# Mutational analysis of a minibinder against disease resistance RPP8-like protein 2

The starting design is a 92-residue minibinder that lays its first strand along a strand of the target and rests its second helix on the adjoining sheet. The target is disease resistance RPP8-like protein 2 from fabids, and the sequence shown may be a single domain of it.

Target sequence: MPELEKLSKLKSLYFFSGSYTGKTMVCSMGGFAQLEVLKFWMLHELEEWIVEEQAMRRLKKLEIRSCKNLKVSTGLKHLKTIRELKVKDMPVEFTKAINEIIPF

Starting design: NPPSVGRYILAAFDDEDVDLSPLEVEAPITSPEGVDAEIDAIRREAAAATDPEDREELLDLVEGLEDFRRLAFERLGARAVAFIPDLVLRNQ

The two are predicted to dock like this:
């Protein structure tokens, strides 16, 4: 993560099944400064997603799909620039949390 | 050699002159043609799959690659898919 977060020219980032192995993902303060599109697909081990202040400050599109264990999210309120949100096949706890924080 | 199914990290950049060395990528795919070749290989694997769950996962991966290809090359003018080993992103 730290190496990806520093790539100032990174615009779109997709994680597919097996590409992230761990229970917690942290998007660090000021990380992914130019990122506009983020997608999580089938990250089966991921349980918690933490978004720090100023992380992904230009993020416009977020899609999270089939991350069956991802129930806990922290700091989603920091994602104020999102224009398109797609959530599919996710635990109800996550879906409720993100829809309450990121209204369209 | 095809990469392992399910180990794709797809990254698109607004510039073709991107230094990927910090990511330690072993076999990056950096062209639209490379993405198309991966899509074709995965479609062939899905067609040969006998387990419906395996086939569905492979077809979901194809959908993701096709969506990424459209976004990266149609909208951003960006090159390239990077196949990035999970060592970089592992929360160990």
């Amino acid at each position: 993560m730290p190496e990806l977060e520093k790539l100032s020219k990174l615009k779109s980032l997709y994680f597919f099944s097996g590409s992230y192995t761990g229970k917690t993902m942290v998007c660090s303060m000021g990380g992914f400064a130019q990122l506009e599109v983020l997608k999580f697909w089938m990250l089966h081990e991921l349980e918690e997603w933490i978004v720090e202040e100023q992380a992904m400050r230009r993020l416009k599109k977020l899609e999270i799909r089939s991350c069956k264990n991802l129930k806990v999210s922290t700091g989603l309120k920091h994602l104020k620039t999102i224009r398109e949100l797609k959530v599919k096949d996710m635990p109800v706890e996550f879906t409720k949390a993100i829809n309450e924080i990121i209204p369209f | 050699n095809p990469p392992s199914v399910g180990r794709y990290i797809l990254a698109a950049f607004d510039d073709e002159d991107v230094d990927l060395s910090p990511l330690e990528v072993e076999a990056p795919i950096t062209s639209p043609e490379g993405v198309d070749a991966e899509i074709d290989a995965i479609r062939r694997e899905a067609a040969a799959a006998t387990d419906p769950e395996d086939r569905e996962e492979l077809l979901d991966l194809v959908e993701g690659l096709e969506d990424f290809r459209r976004l990266a090359f149609e909208r951003l003018g960006a090159r390239a898919v990077a196949f990035i080993p999970d060592l970089v992103l592992r929360n160990q």

Binder Tyr8, Leu10, Ala12 and Asp14 form backbone hydrogen bonds along the target segment from Lys9 to Phe16. The helix covers target Tyr14, Phe16 and Trp41, and its acidic residues form salt bridges with target Lys39 and Arg65. Two binder loops close around target Leu4.

All structures and outcomes here are computed predictions, drawn from scoring a modeled interface rather than from measurement. Each variant introduces binder mutations into the parent sequence, meaning the best design up to that point.

## 1. Arg7His and Arg90Ser

Both mutations lie in loops, where Arg7 grazes target Ser17, Gly18 and Ser19, and Arg90 rests on target Thr21. Predicted binding is essentially unchanged, and the parent sequence is kept. His7 meets target Gly18, while Ser90 makes only glancing contact. Binder Asn91 gains a hydrogen bond to the backbone of target Val26, which may offset the lost packing.

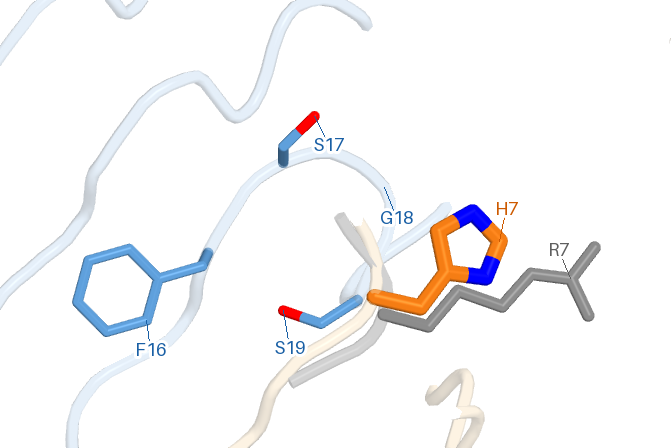
Arg7His beside target Phe16, Ser17, Gly18 and Ser19, with the old side chain gray, the new one orange and target residues blue. The close-ups each come from a single predicted structure, whose polar contacts are dashed; the text counts only contacts that most of the models share.

## 2. Leu71Ile

Leu71, in the second helix, lies against target Tyr14 and Val37. The isoleucine variant is level with the parent by the score and is set aside. Ile71 only brushes target Tyr14 and Lys61, suggesting that the leucine's packing contributes little.

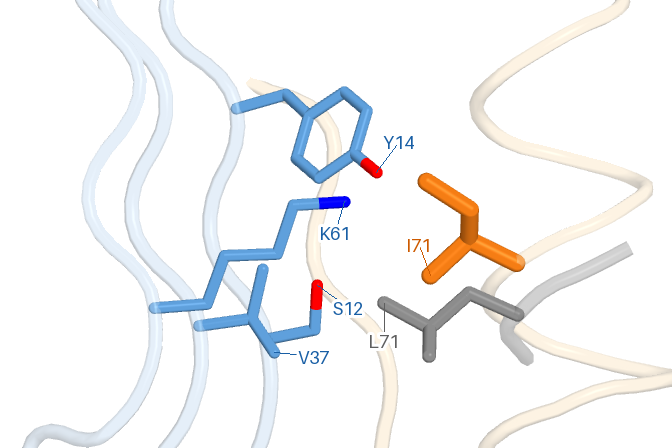
Leu71Ile with target Ser12, Tyr14, Val37 and Lys61.

## 3. Ile84Leu

Ile84 belongs to the second strand and has no consistent target contact. Exchanging it for leucine leaves predicted binding about the same, so the parent stands. Leu84 likewise fails to engage the target, which probably explains the result.

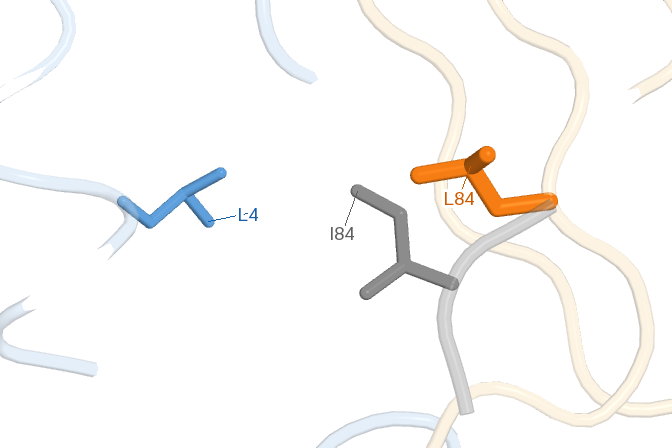
Ile84Leu with target Leu4.

## 4. Pro85Leu

Pro85, also in the second strand, forms no lasting contact with the target. By the score, the variant is comparable to the parent, which is retained. Leucine removes the ring's backbone constraint but finds no partner across the interface.

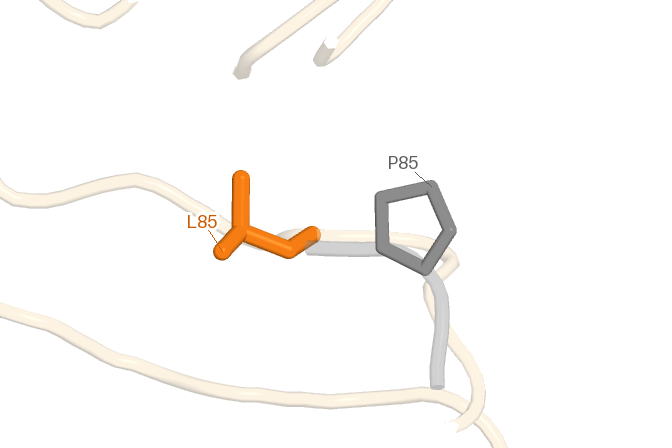
Pro85Leu, with the old binder overlaid on the new pose and no target residue near enough to draw.

## 5. Gly6Val and Ala11Thr

Loop residue Gly6 skims target Ser17, and Ala11 in the first strand lightly contacts target Leu10, Ser12 and Leu13. Predicted binding is weaker, and the pair is rejected. The variant cannot be placed reliably on the target, so contacts offer no explanation. Either β-branched side chain might disturb the strand pairing, but their effects are not separated.

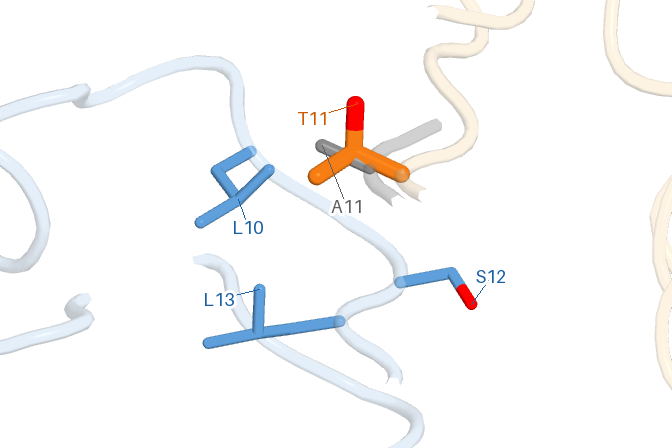
Ala11Thr with target Leu10, Ser12 and Leu13.

## 6. Leu10Ala

In the first strand, Leu10 shares a backbone hydrogen bond with target Tyr14 and presses against target Tyr14 and Phe16. The alanine variant is superior by the score and becomes the parent sequence.

Ala10 keeps the hydrogen bond and gives up the side-chain packing, while binder Leu65 now reaches target Phe16. A smaller residue here plausibly lets the helix settle onto the aromatic surface.

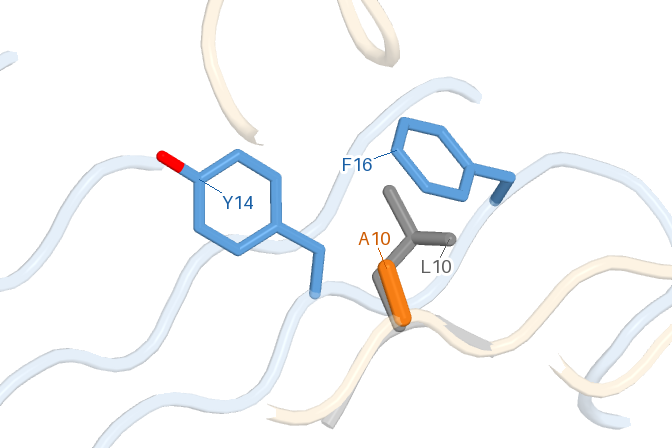
Leu10Ala with target Tyr14 and Phe16.

## 7. Gly6Pro and Leu71Glu

Gly6 makes faint loop contacts with target Phe16 and Ser17, and helical Leu71 leans on target Tyr14 and Val37. Together the mutations give stronger predicted binding, and both are carried forward.

Glu71 forms a salt bridge with target Lys61, while Pro6 only grazes target Ser17. Binder Ile9 and Ala10 gain contacts with target Leu13 and Phe16, respectively, although binder Asp60 loses its salt bridge to target Arg65. The benefit could come from the new charge pair, a stiffer loop or both.

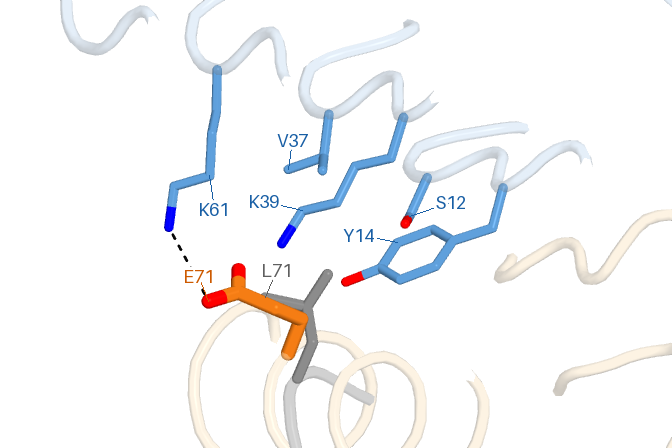
Leu71Glu with target Ser12, Tyr14, Val37, Lys39 and Lys61.

## 8. Phe13Tyr

Phe13 ends the first strand, nestled among target Leu7, Lys9 and Leu10. With tyrosine, the design is inferior by the score and is discarded. Of those partners, Tyr13 retains only Leu10, and binder Asp14 loses its backbone hydrogen bond to target Lys9. The added hydroxyl probably suits this largely nonpolar site poorly and shifts the end of the strand.

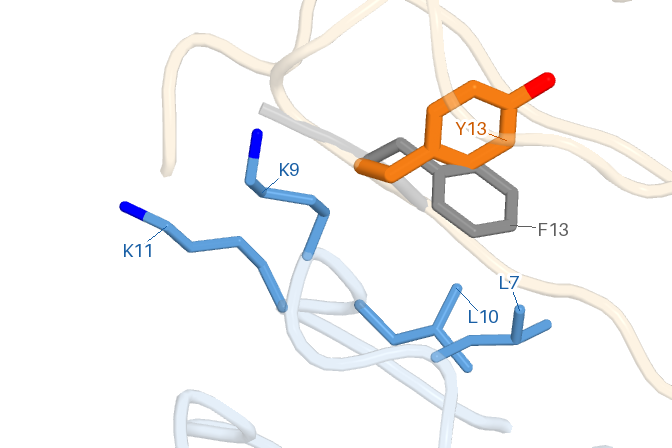
Phe13Tyr with target Leu7, Lys9, Leu10 and Lys11.

## 9. Tyr8Phe

Tyr8, in the first strand, holds target Phe16 through both packing and a backbone hydrogen bond. Removing its hydroxyl makes no appreciable difference to predicted binding, and the parent is kept. Phe8 preserves both interactions, so the hydroxyl appears dispensable.

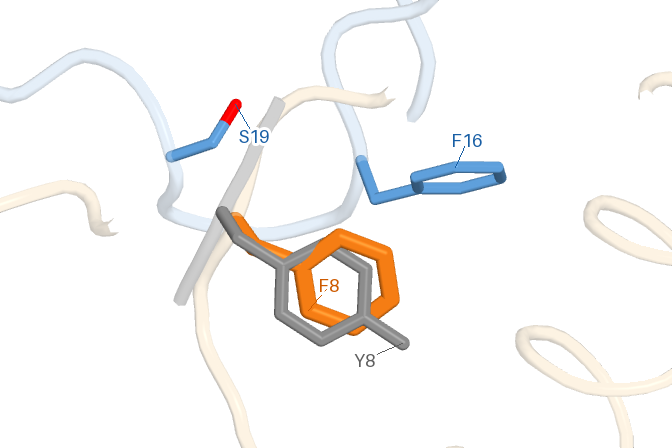
Tyr8Phe with target Phe16 and Ser19.

## 10. Arg75Lys

Arg75 in the second helix places a positive charge near target Lys61. The score does not distinguish the lysine variant from the parent, which stays. Lys75 carries the same charge near the same neighbor, so any repulsion presumably persists.

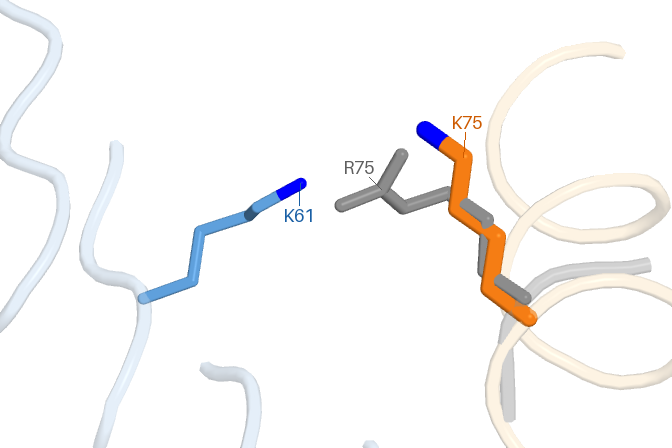
Arg75Lys with target Lys61.

## 11. Leu65Tyr

Helix residue Leu65 sits against target Phe16. Predicted binding is similar with tyrosine, and the mutation is not adopted. Tyr65 maintains that contact, and binder Leu76 picks up target Lys11. The position seems to accept a ring without profiting from it.

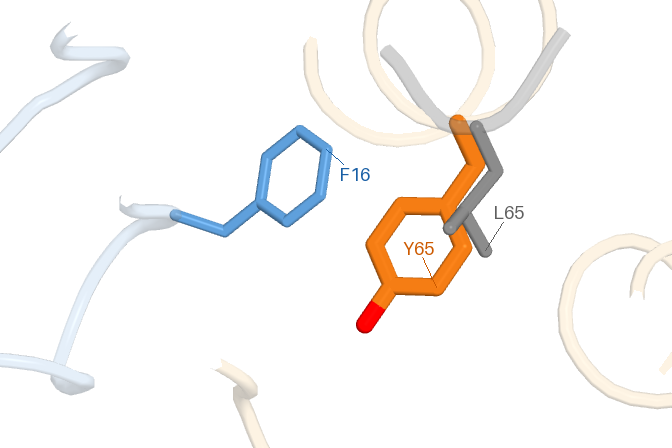
Leu65Tyr with target Phe16.

## 12. Leu23Tyr

Leu23 reaches from a loop to target Leu4. This variant is on a par with the parent by the score and is not retained. Tyr23 spreads over target Glu3, Leu4 and Leu7 and hydrogen-bonds to the backbone of that glutamate. The added contacts may merely repay the cost of drawing a polar group out of water.

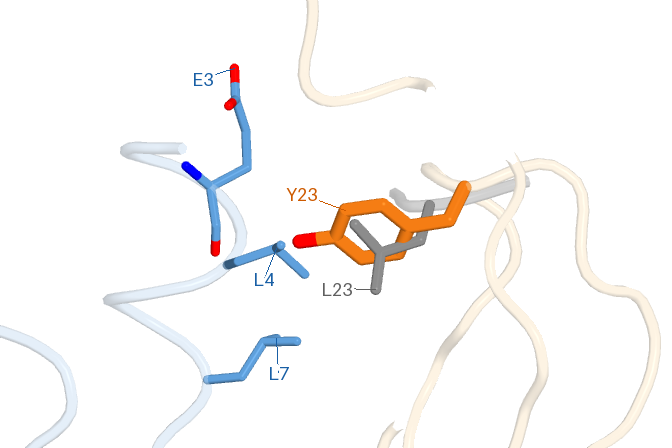
Leu23Tyr with target Glu3, Leu4 and Leu7.

## 13. Phe68Ile

Phe68 projects from the second helix onto target Tyr14. Predicted binding is far weaker with isoleucine, so phenylalanine stays.

Ile68 touches both target Tyr14 and Phe16, but packing is lost between binder Leu65 and target Phe16, and between binder Asp67 and target Tyr14. A β-branched side chain probably cannot reproduce the fit of the flat ring and alters how the helix sits.

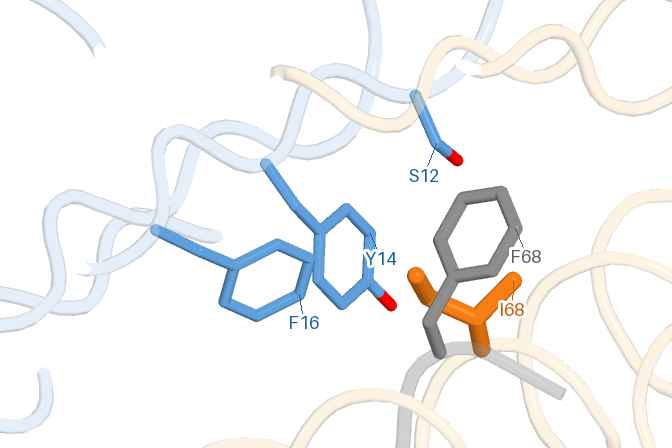
Phe68Ile with target Ser12, Tyr14 and Phe16.

## 14. Ala12Gln and Asp67Leu

Strand residue Ala12 pairs with the backbone of target Lys11 and Ser12. Helical Asp67 hydrogen-bonds to target Tyr14 and forms a salt bridge with target Lys39, though it lies near the like-charged target Glu63. The double mutant is inferior by the score and is dropped.

Gln12 keeps the pairing and adds a hydrogen bond to target Ser12. Leu67 contacts target Trp41, leaving target Lys39 to pair with binder Glu71. Losing the aspartate's polar interactions is a plausible cause, but neither mutation is tested alone.

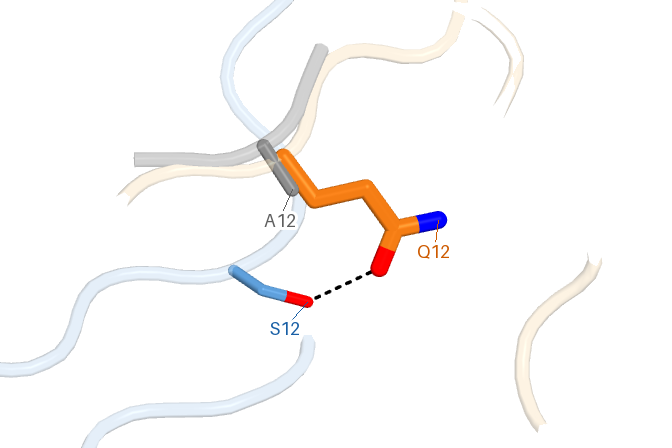
Ala12Gln with target Ser12.

## 15. Gly64Trp and Glu71Tyr

Within the second helix, Gly64 lightly touches target Tyr14, Phe16 and Trp41, and Glu71 pairs with target Lys61. The result is weaker predicted binding, and the parent is unchanged.

Trp64 contacts all three aromatic residues and target Lys39, while Tyr71 trades the salt bridge for contact with target Val37. The indole may prop the helix away from the sheet, or the lost charge pair may be responsible.

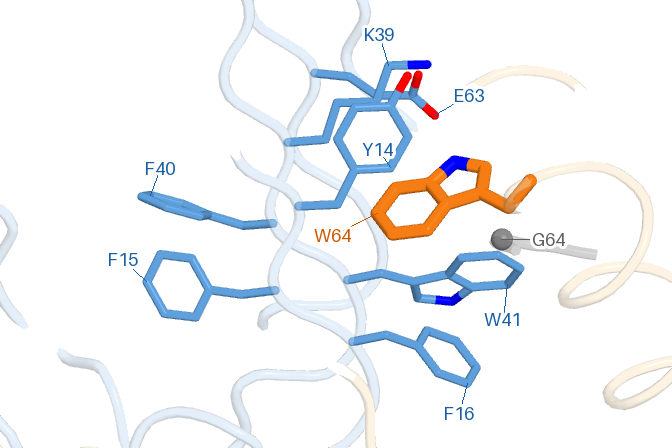
Gly64Trp with target Tyr14, Phe16, Lys39, Trp41 and their neighbors.

## 16. Ala10Pro

Ala10 in the first strand bonds to the backbone of target Tyr14 and touches target Phe16. Proline proves inferior by the score and is not kept. Pro10 retains a backbone hydrogen bond, but its packing shifts to target Tyr14. With a rigid ring and no amide hydrogen, it is likely a poor fit for a paired strand.

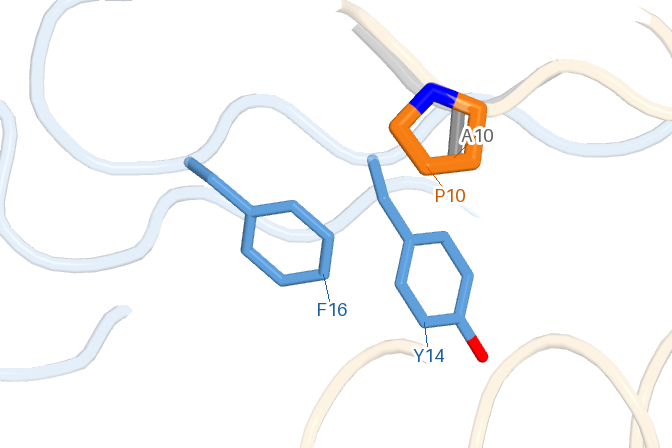
Ala10Pro with target Tyr14 and Phe16.

## 17. Ala10Leu and Glu71Tyr

This variant restores leucine in place of Ala10, which contacts target Phe16, and replaces Glu71, the partner of target Lys61. Predicted binding is much weaker, and both mutations are rejected.

Leu10 again covers target Tyr14 and Phe16, Tyr71 meets target Val37, and binder Leu65 loses target Phe16. This mirrors variant 6 and supports the idea that bulk at position 10 obstructs the helix, although Tyr71 may share the blame.

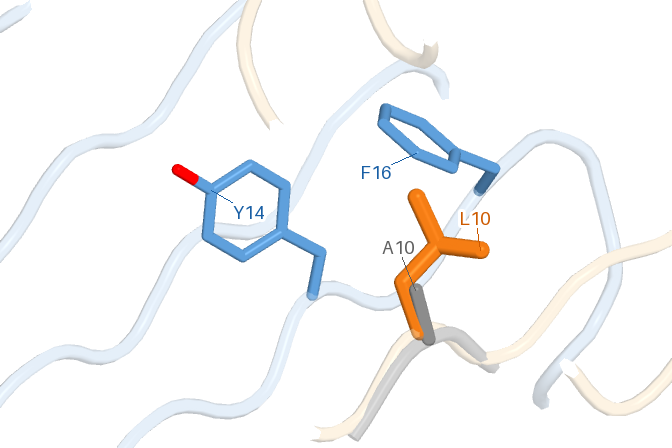
Ala10Leu with target Tyr14 and Phe16.

## 18. Ala12Ile

Ala12 rests on target Ser12 and makes strand hydrogen bonds with target Lys11 and Ser12. By the score, the isoleucine variant is superior, and it becomes the parent sequence.

Ile12 keeps these contacts. Farther along the chain, binder Val5 and Pro6 gain backbone hydrogen bonds to target Ser17, and binder Arg7 settles against it, while some packing with target Leu13, Phe16 and Met42 is lost. Isoleucine's preference for β-strands may steady the paired segment, though the local contacts alone do not explain the gain.

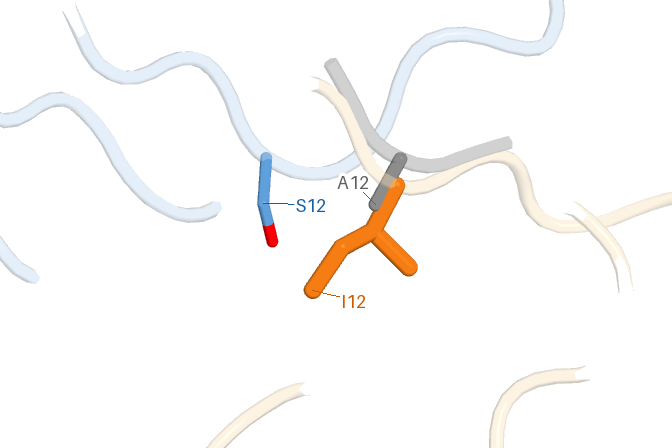
Ala12Ile with target Ser12.

## 19. Asn91Asp

Asn91, in the C-terminal loop, hydrogen-bonds to target Tyr20. Predicted binding holds roughly steady with aspartate, and the parent is retained. Asp91 makes a backbone hydrogen bond to the same tyrosine, suggesting that the added charge matters little here.

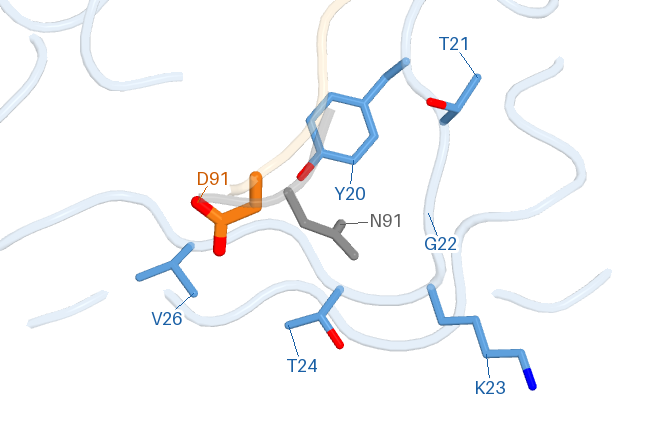
Asn91Asp with target Tyr20, Thr21, Gly22, Lys23, Thr24 and Val26.

## The resulting design

The best design is variant 18, which carries Gly6Pro, Leu10Ala, Ala12Ile and Leu71Glu. Its predicted binding is far stronger than that of the starting design, and its interface is modeled with confidence.

Final sequence: NPPSVPRYIAAIFDDEDVDLSPLEVEAPITSPEGVDAEIDAIRREAAAATDPEDREELLDLVEGLEDFRREAFERLGARAVAFIPDLVLRNQ

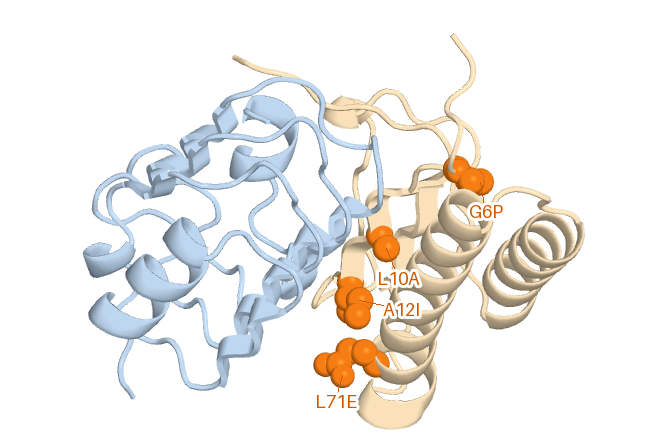
The final complex, with the target pale blue, the binder pale orange and side chains that differ from the start as orange spheres.

## What the target wants from a binder

The predictions favor a binder strand that pairs with the target backbone from Lys9 to Phe16. Along it, they prefer alanine at position 10, isoleucine at 12 and phenylalanine at 13, with either tyrosine or phenylalanine at 8.

In the helix, they favor Phe68 against target Tyr14 and accept leucine or tyrosine at position 65 against target Phe16. Acidic residues border this core in the final model: binder Asp60 and Glu63 pair with target Arg65, binder Asp67 with target Lys39, and binder loop residue Asp15 with target Lys9. Binder Pro6 and Glu71 are supported only as a pair, and the salt bridge to target Lys61 is not among the final contacts.

The predictions argue against leucine or proline at binder position 10, tyrosine at 13 and especially isoleucine at 68. Val6, Thr11, Gln12, Trp64, Leu67 and Tyr71 in the binder are suspect, but appear only in double mutants. Extra peripheral contacts, such as those of binder Tyr23, bring no clear benefit. Overall, the models favor side chains that preserve the strand pairing and leave the helix room to lie on the target's aromatic surface.